# A minibinder against a Peptoniphilus DUF503 protein

The target was a DUF503 domain-containing protein from Peptoniphilus.

Target sequence: MREYHKRRMKMKRFIVALSFSVRLYMSDSLKDKRRMRQKIATGLKNSFNLSIKETADHELLNYITFTAAYVALDAREGEEFVEKCRRAVEEIALGEGELARYDWDMINYSHEQDF

Starting binder: NKLIDEAIDAALEAVKGDSKGIRELEELLKAQPEKAEKIKEAISPLEGQKDYHLNVIAILKKLLEALQ

Computed backbone of the complex, before any changes:
Amino acid sequence: MREYHKRRMKMKRFIVALSFSVRLYMSDSLKDKRRMRQKIATGLKNSFNLSIKETADHELLNYITFTAAYVALDAREGEEFVEKCRRAVEEIALGEGELARYDWDMINYSHEQDF
Amino acid sequence: NKLIDEAIDAALEAVKGDSKGIRELEELLKAQPEKAEKIKEAISPLEGQKDYHLNVIAILKKLLEALQ
Repeated sequence: MREYHKRRMKMKRFIVALSFSVRLYMSDSLKDKRRMRQKIATGLKNSFNLSIKETADHELLNYITFTAAYVALDAREGEEFVEKCRRAVEEIALGEGELARYDWDMINYSHEQDF
Repeated sequence: NKLIDEAIDAALEAVKGDSKGIRELEELLKAQPEKAEKIKEAISPLEGQKDYHLNVIAILKKLLEALQ
């Protein structure tokens, strides 16, 4: 069979899909929420090559929900991203809020190298 | 799958932002050709970011198809 030939042309890759929420201790205005939202988004984009957007809870002044995606070369890189990203969010929010929810899924997909 | 759909939306919004930035810089390039090298240096990272987000979308759409 020629299964070995096709397998040699594919490399296992991973994508991490992540959803998390930050609760702000003392946010009484849209300005306070927007400042922290921007701080988180900018801070994560500076640290990681990822896709990220606020995707829920837009009406809440003290609760910010993001969804993100990260492409990893292997499972170890994906696991490392999950841990580092959690710590980065906690550090950005330190003193002003807390990480209230952190949900992720690491999904294997095939990546074909060029021929 | 809600998480995958939201992740696609995140990548799509990033593509739109990068595309807008590239278009604005391309217009500046036409207006200030004497600064072409500096402007092209600003375009290059936006193109790389856009390609990353397009790849995220392609991966996630294939995953959604596989779940059906």

Every structure and outcome here was computed, so the verdicts reflect predictions about the interface rather than measured affinities.

## The contacts of the two helices

The first design carried p.Tyr52Ile and was predicted to bind far more weakly than the starting binder, which remained the template, the best design so far. Tyr52, on the binder's second helix, had rested against target Asn49, Leu50 and Val71 and hydrogen-bonded to the backbone of Asn49 and Val71. With isoleucine, the binder could not be placed reliably. Isoleucine is hydrophobic too, but has neither the ring nor the hydroxyl, and probably could not supply that combination of packing and hydrogen bonding.

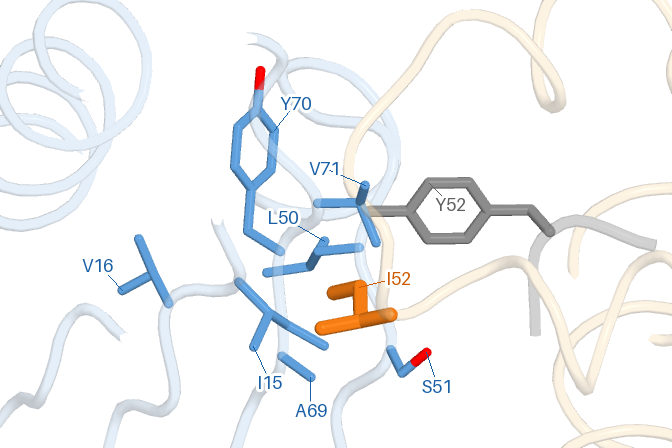
The p.Tyr52Ile variant laid onto the template's pose, with the old side chain gray, the new one orange and target residues, including Leu50, Ser51 and Val71, blue. Each close-up shows one of several predicted models, with close polar atoms joined by dashes; the text follows the consensus of the predictions, so the two can differ.

The binder with p.Leu3Glu + p.Lys35Phe fell far short of the template in the prediction, and its position on the target was uncertain. Leu3, on the first helix, had lain against target strand residues Ala17 and Ser19, whereas binder Lys35 sat in a loop with no persistent contact. A carboxylate in place of a packed leucine seemed the likelier cause, though the replacements were not separated.

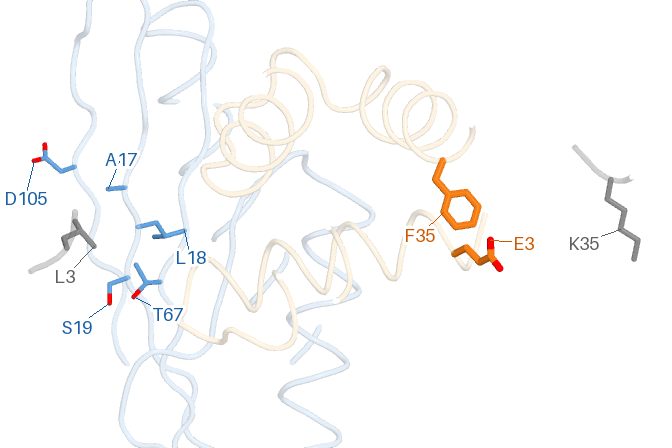
The p.Leu3Glu + p.Lys35Phe variant laid onto the template's pose, with target Ala17, Leu18 and Ser19.

For p.Asp9Gly + p.Leu63Ile, the computed verdict was beneficial, and this design became the template. Binder position 9 only grazed target Lys53, before and after. On the second helix, Leu63 had met target Ile107, and Ile63 reached Tyr109 as well. Branching nearer the backbone may have suited that hydrophobic patch, although the gain belonged to the pair.

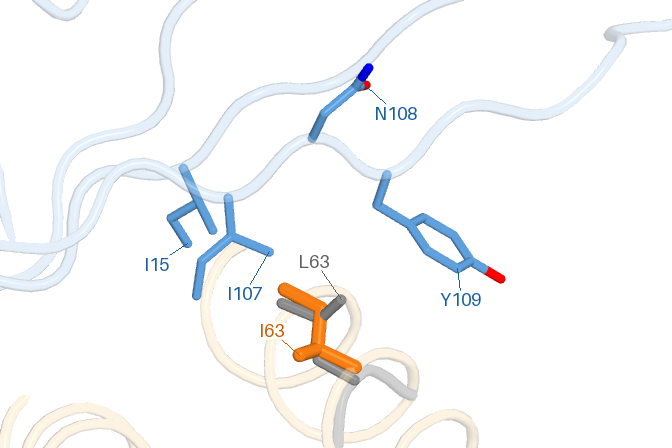
The p.Leu63Ile replacement beside target Ile15, Ile107 and Tyr109.

Next came p.Gly9Asp + p.Lys40Glu, which was predicted to bind more strongly than the template and was carried forward. The restored Asp9 still only brushed target Lys53, and position 40, on the binder's second helix, had no regular partner as either residue. Both replacements made the binder more negative, which might have helped near a target lysine, but the contacts did not explain the gain.

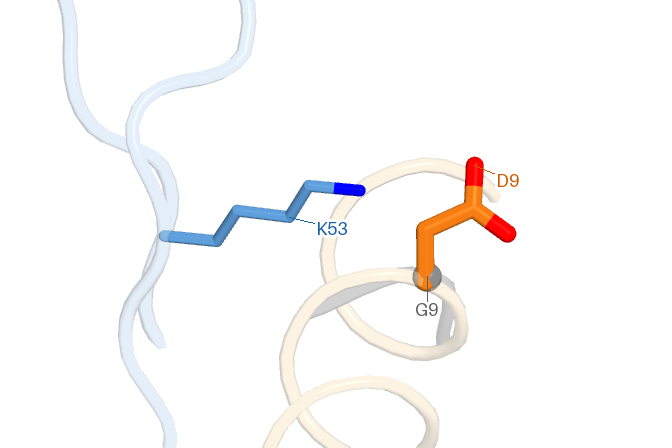
The p.Gly9Asp replacement near target Lys53.

## Around the target's Ser51 to Lys53 strand

The design with p.His53Ala + p.Ile63Leu underperformed the template by a wide predicted margin. His53, on the binder's second helix, had pressed against target Ser51 and hydrogen-bonded to it, while binder Ile63 had touched target Ile107. No dependable complex emerged for the variant. Alanine's methyl group cannot make that hydrogen bond, but the return to leucine could also have contributed.

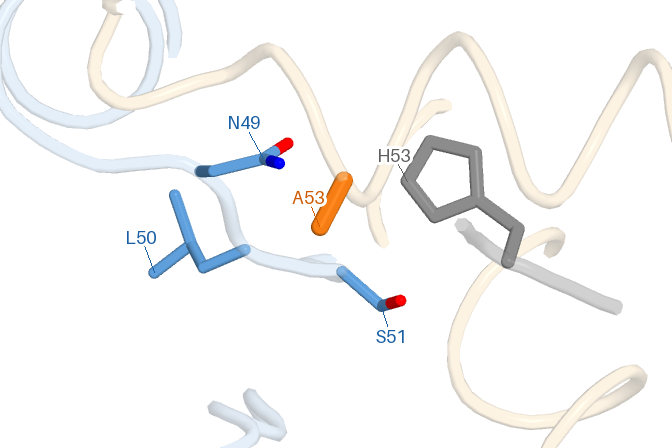
The p.His53Ala replacement laid onto the template's pose, near target Asn49, Leu50 and Ser51.

The prediction for p.Glu13Tyr was favorable, making it the new template. Both side chains lay against target Lys53 from the first helix. The new contact appeared a turn away, where binder Asp9 now packed against that lysine and formed a salt bridge with it. The ring may have steadied the lysine's long aliphatic stem, or removing a competing carboxylate may have freed its amino group for Asp9.

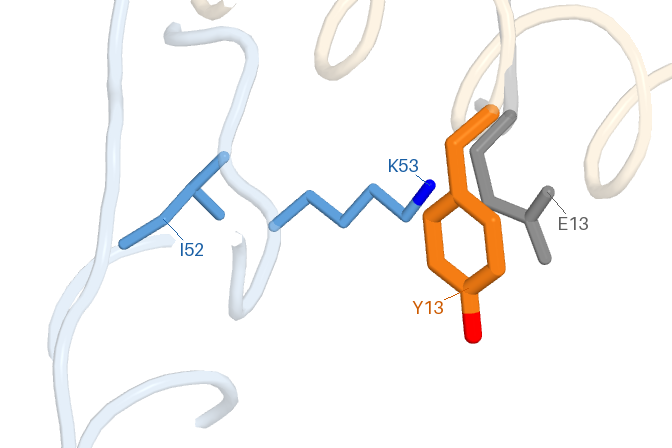
The p.Glu13Tyr replacement beside target Ile52 and Lys53.

With p.Tyr13Glu + p.Ile63Leu, modelled binding was much weaker than the template's, so Tyr13 and Ile63 stayed. Binder Glu13 still touched target Lys53, but Asp9 lost its packing and salt bridge there, again linking that bridge to the tyrosine. Binder Ile63 had contacted target Ile107 and Phe115 in this template, and leucine kept only Ile107. Either loss could have mattered.

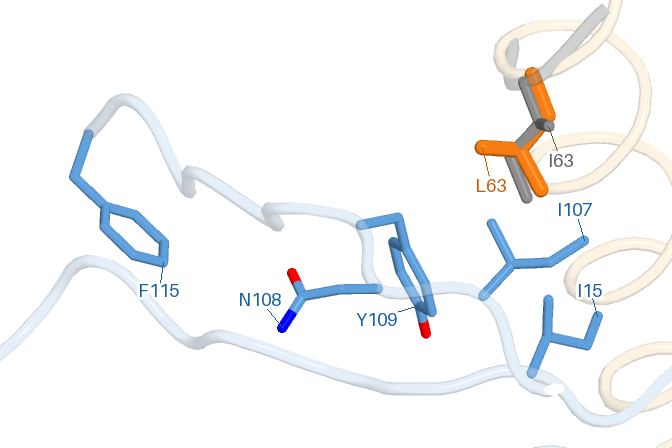
The p.Ile63Leu replacement with target Ile107, Tyr109 and Phe115.

The binder with p.His53Leu was predicted to trail the template badly, and it found no well-defined placement. Leucine retains much of histidine's bulk but cannot hydrogen-bond to target Ser51 through its side chain. Because this replacement stood alone, it argued more directly than the alanine design that the site needed histidine's polarity or flat shape.

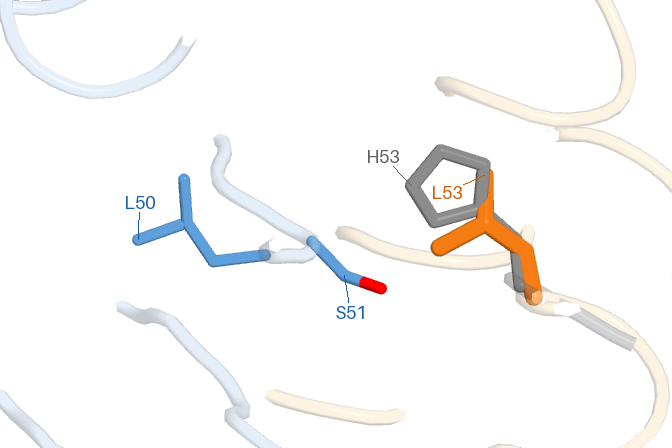
The p.His53Leu variant laid onto the template's pose, beside target Leu50 and Ser51.

For p.Ala10Glu, the computed verdict was strongly detrimental. Ala10, on the binder's first helix, had nestled against target Ile52 and Lys53, and with glutamate the binding arrangement became uncertain. A nearby lysine might seem to invite an acid, but an alanine in contact implies that helix and strand lie close together, probably too close for a longer side chain.

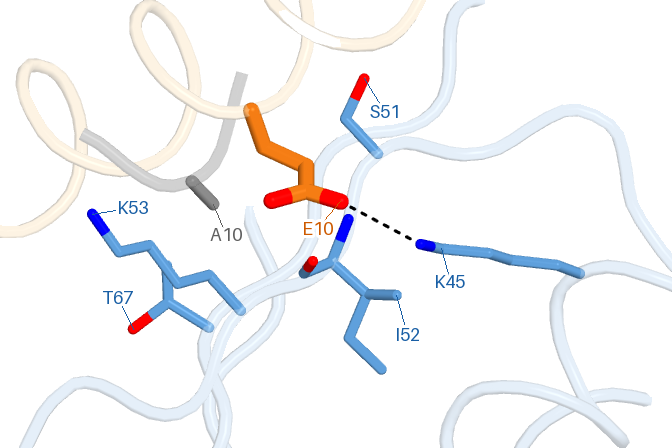
The p.Ala10Glu replacement with target Ser51, Ile52, Lys53 and Thr67.

The design carrying p.Ala10His + p.Ala11Asn was expected to bind much more weakly than the template. Binder Ala11 had only skimmed target Ser51, next to the closer contact made by Ala10. Enlarging both left no trustworthy model of the complex. That fitted crowding between helix and strand, without showing which replacement was responsible.

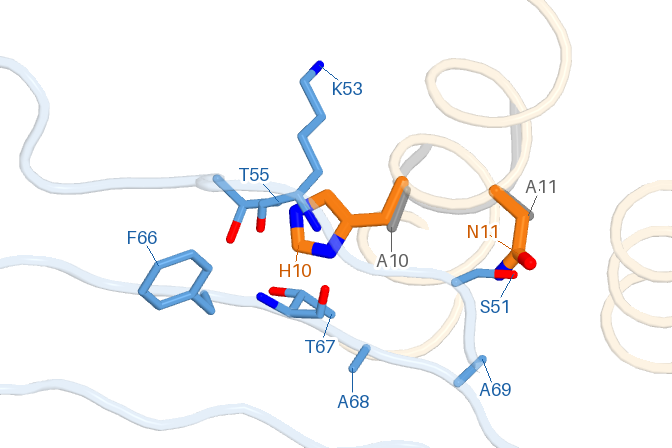
The p.Ala10His + p.Ala11Asn variant laid onto the template's pose, near target Ser51, Lys53 and Thr67.

## Across the target's strands and flanking loops

The binder with p.Leu3Phe + p.Val56Ile came out far below the template in predicted binding. At binder position 3, phenylalanine kept target Ala17 and Ser19 but exchanged Leu18 for Trp104. On the second helix, Val56 had only glanced off target Ile15, Ser51, Ala69 and Val71. Isoleucine packed against Ile15, Ala69 and Val71, while binder Ile59 lost its own contact with Val71. The added bulk may have made new contacts at the expense of the existing fit.

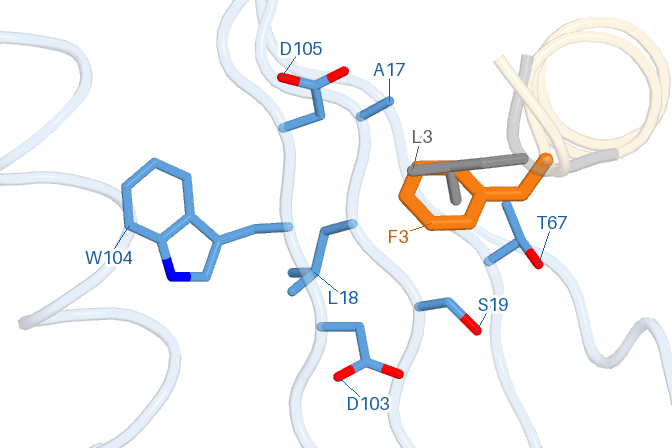
The p.Leu3Phe replacement with target Ala17, Leu18, Ser19 and Trp104.

The pair p.Leu3Glu + p.Ala10Glu was computed to be highly damaging. The binder adopted a different pose, in which neither glutamate held a lasting contact. Gone were Leu3's packing against target Ala17, Leu18 and Ser19 and Ala10's against target Ile52 and Lys53. Carboxylates are costly to strip of water, which may explain why this face of the helix no longer sat as before.

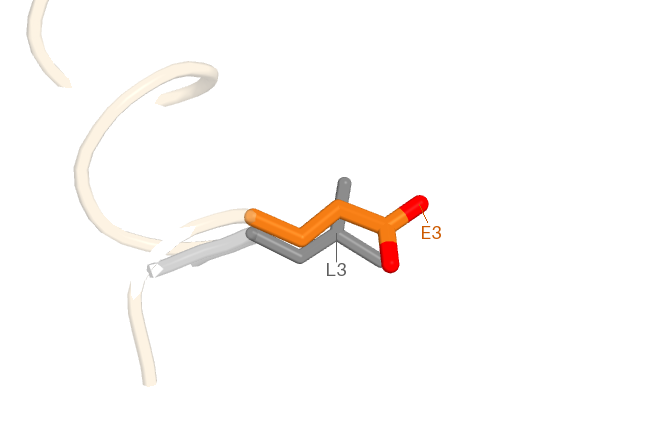
The p.Leu3Glu replacement with the old binder laid onto the new pose, and no target residue near enough to be drawn.

With p.Tyr52Thr + p.Ala66Trp, predicted binding was far weaker than the template's, and the complex was too uncertain to read. Threonine has a hydroxyl, but was probably too short to reach the backbone of target Asn49 and Val71 as tyrosine had. Ala66, near the end of the binder's second helix, had scarcely met target Phe115, and the effect of tryptophan there could not be separated.

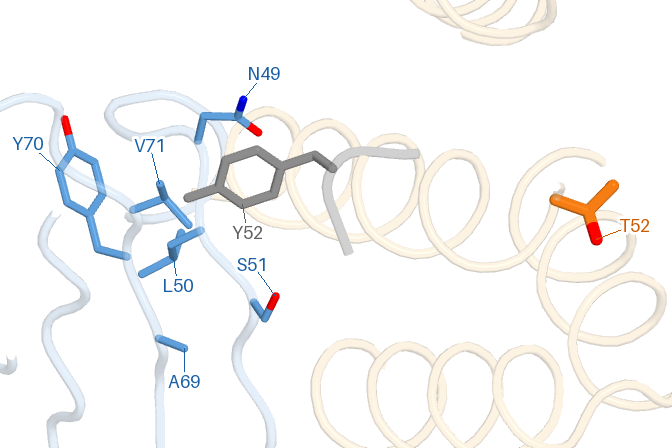
The p.Tyr52Thr replacement laid onto the template's pose, beside target Asn49, Leu50 and Val71.

The binder with p.Ala10Tyr greatly underperformed the template in the prediction and had no convincing seat on the target. Tyrosine had helped at binder position 13, one turn along, but here it presumably could not fit against target Ile52 and Lys53. With glutamate, histidine and tyrosine all appearing in poorer designs, size explained position 10 more simply than charge.

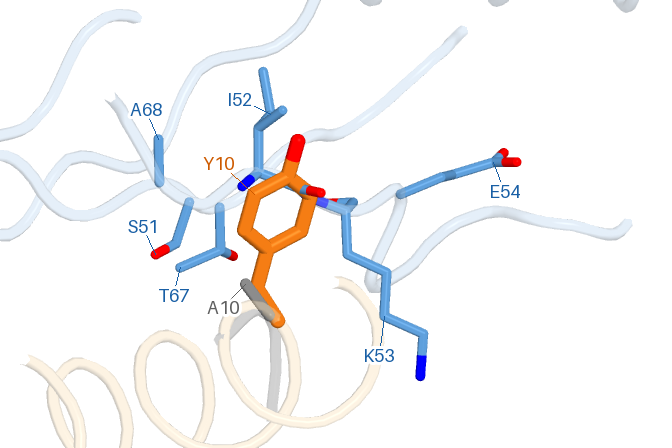
The p.Ala10Tyr variant laid onto the template's pose, with target Ser51, Ile52 and Lys53.

For p.Ala11Gln + p.Tyr52Trp, the modelled verdict was sharply unfavorable, with no reliable binding geometry. Tryptophan kept binder position 52 aromatic, but its larger ring lacks the hydroxyl suited to the backbone of target Asn49 and Val71. Aromaticity alone may therefore have been insufficient, although binder Gln11 could also have crowded target Ser51.

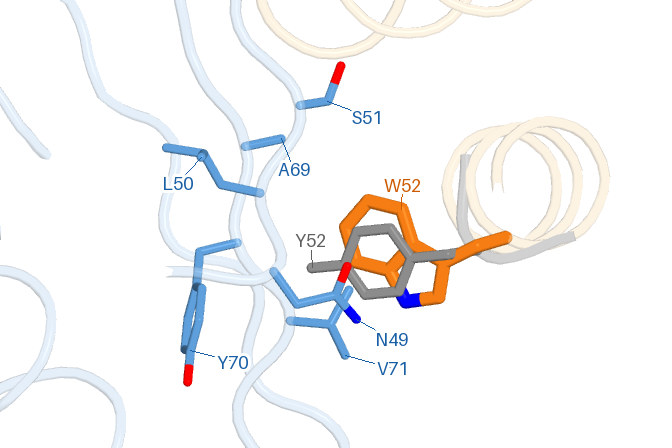
The p.Tyr52Trp replacement with target Asn49, Leu50 and Val71.

## The patch around target Ile15 and Ile107

The p.Leu60Met design was predicted to bind far more weakly than the template. Leu60, on the binder's second helix, had leaned on target Ile15, and with methionine the binder's placement was unresolved. A flexible, unbranched chain may have fitted less well, but the contacts did not account for so large an effect from so conservative a replacement.

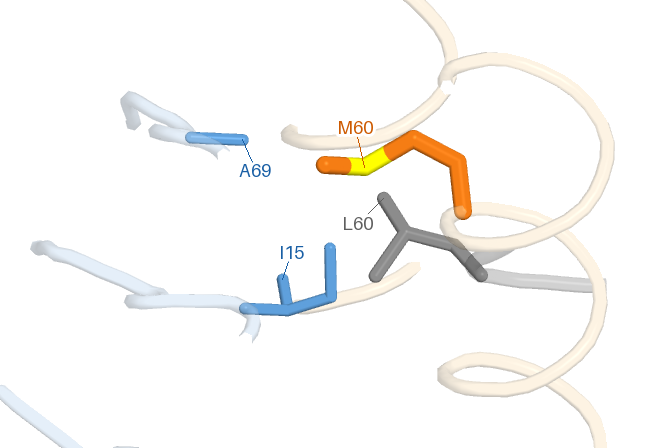
The p.Leu60Met replacement near target Ile15 and Ala69.

The binder with p.Asp9Gln + p.Ile63Arg fell below the template in predicted binding. Its neutral Gln9 gave up the salt bridge and hardly reached target Lys53. Its Arg63 kept target Ile107 and hydrogen-bonded to the backbone of Asn108, but lost Phe115. Elsewhere, binder Ala10 gained target Ser51, and binder Ile59 lost target Val71. The new contacts apparently did not repay the lost charge pairing and hydrophobic packing.

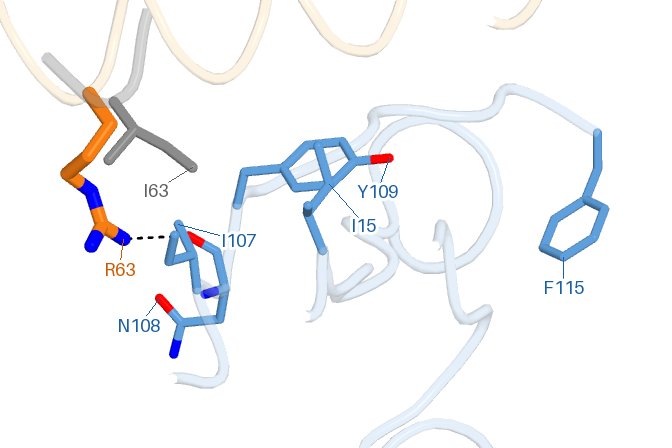
The p.Ile63Arg replacement with target Ile107, Asn108 and Phe115.

## The whole interface

The best design was the starting binder with p.Glu13Tyr + p.Lys40Glu + p.Leu63Ile, position 9 having returned to aspartate. It was predicted to bind far more strongly than the start, and its interface was modelled with confidence.

Final binder: NKLIDEAIDAALYAVKGDSKGIRELEELLKAQPEKAEKIEEAISPLEGQKDYHLNVIAILKKILEALQ

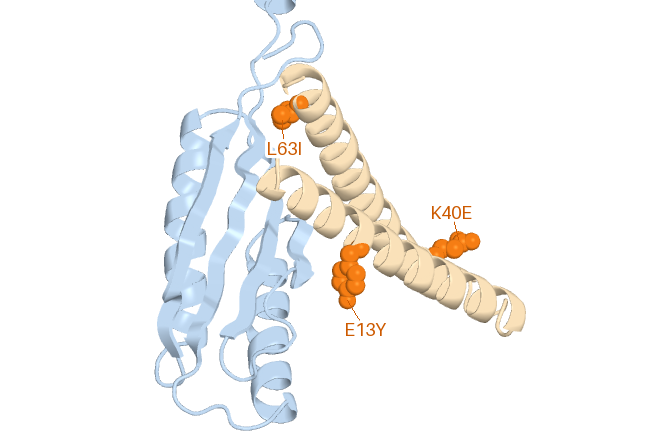
The whole final complex, with the target pale blue, the binder pale orange and the side chains from p.Glu13Tyr + p.Lys40Glu + p.Leu63Ile as orange spheres.

On the binder's first helix, the predictions favored leucine at position 3 against target Ala17 to Ser19, a small alanine at 10, and Asp9 with Tyr13 around target Lys53. Binder Ile4 met target Ile107, and binder Glu6 hydrogen-bonded to target Thr67, but neither was varied.

On the second helix, they favored Tyr52 for packing and backbone hydrogen bonds at target Asn49 and Val71, and His53 as a polar partner for target Ser51. Branched hydrophobic side chains at binder Leu60, Ile63 and the untested Ile59 covered the patch around target Ile15 and Ile107. The support for Ile63, and for Glu40 outside the interface, came only from paired replacements.

The predictions argued against enlarging binder position 10, replacing Tyr52 or His53, and putting methionine at 60. Less directly, they disfavored charge at 3 or 63 and extra bulk at 3 and 56 together. Overall, they favored a close fit with well-placed polar partners over simply adding larger side chains.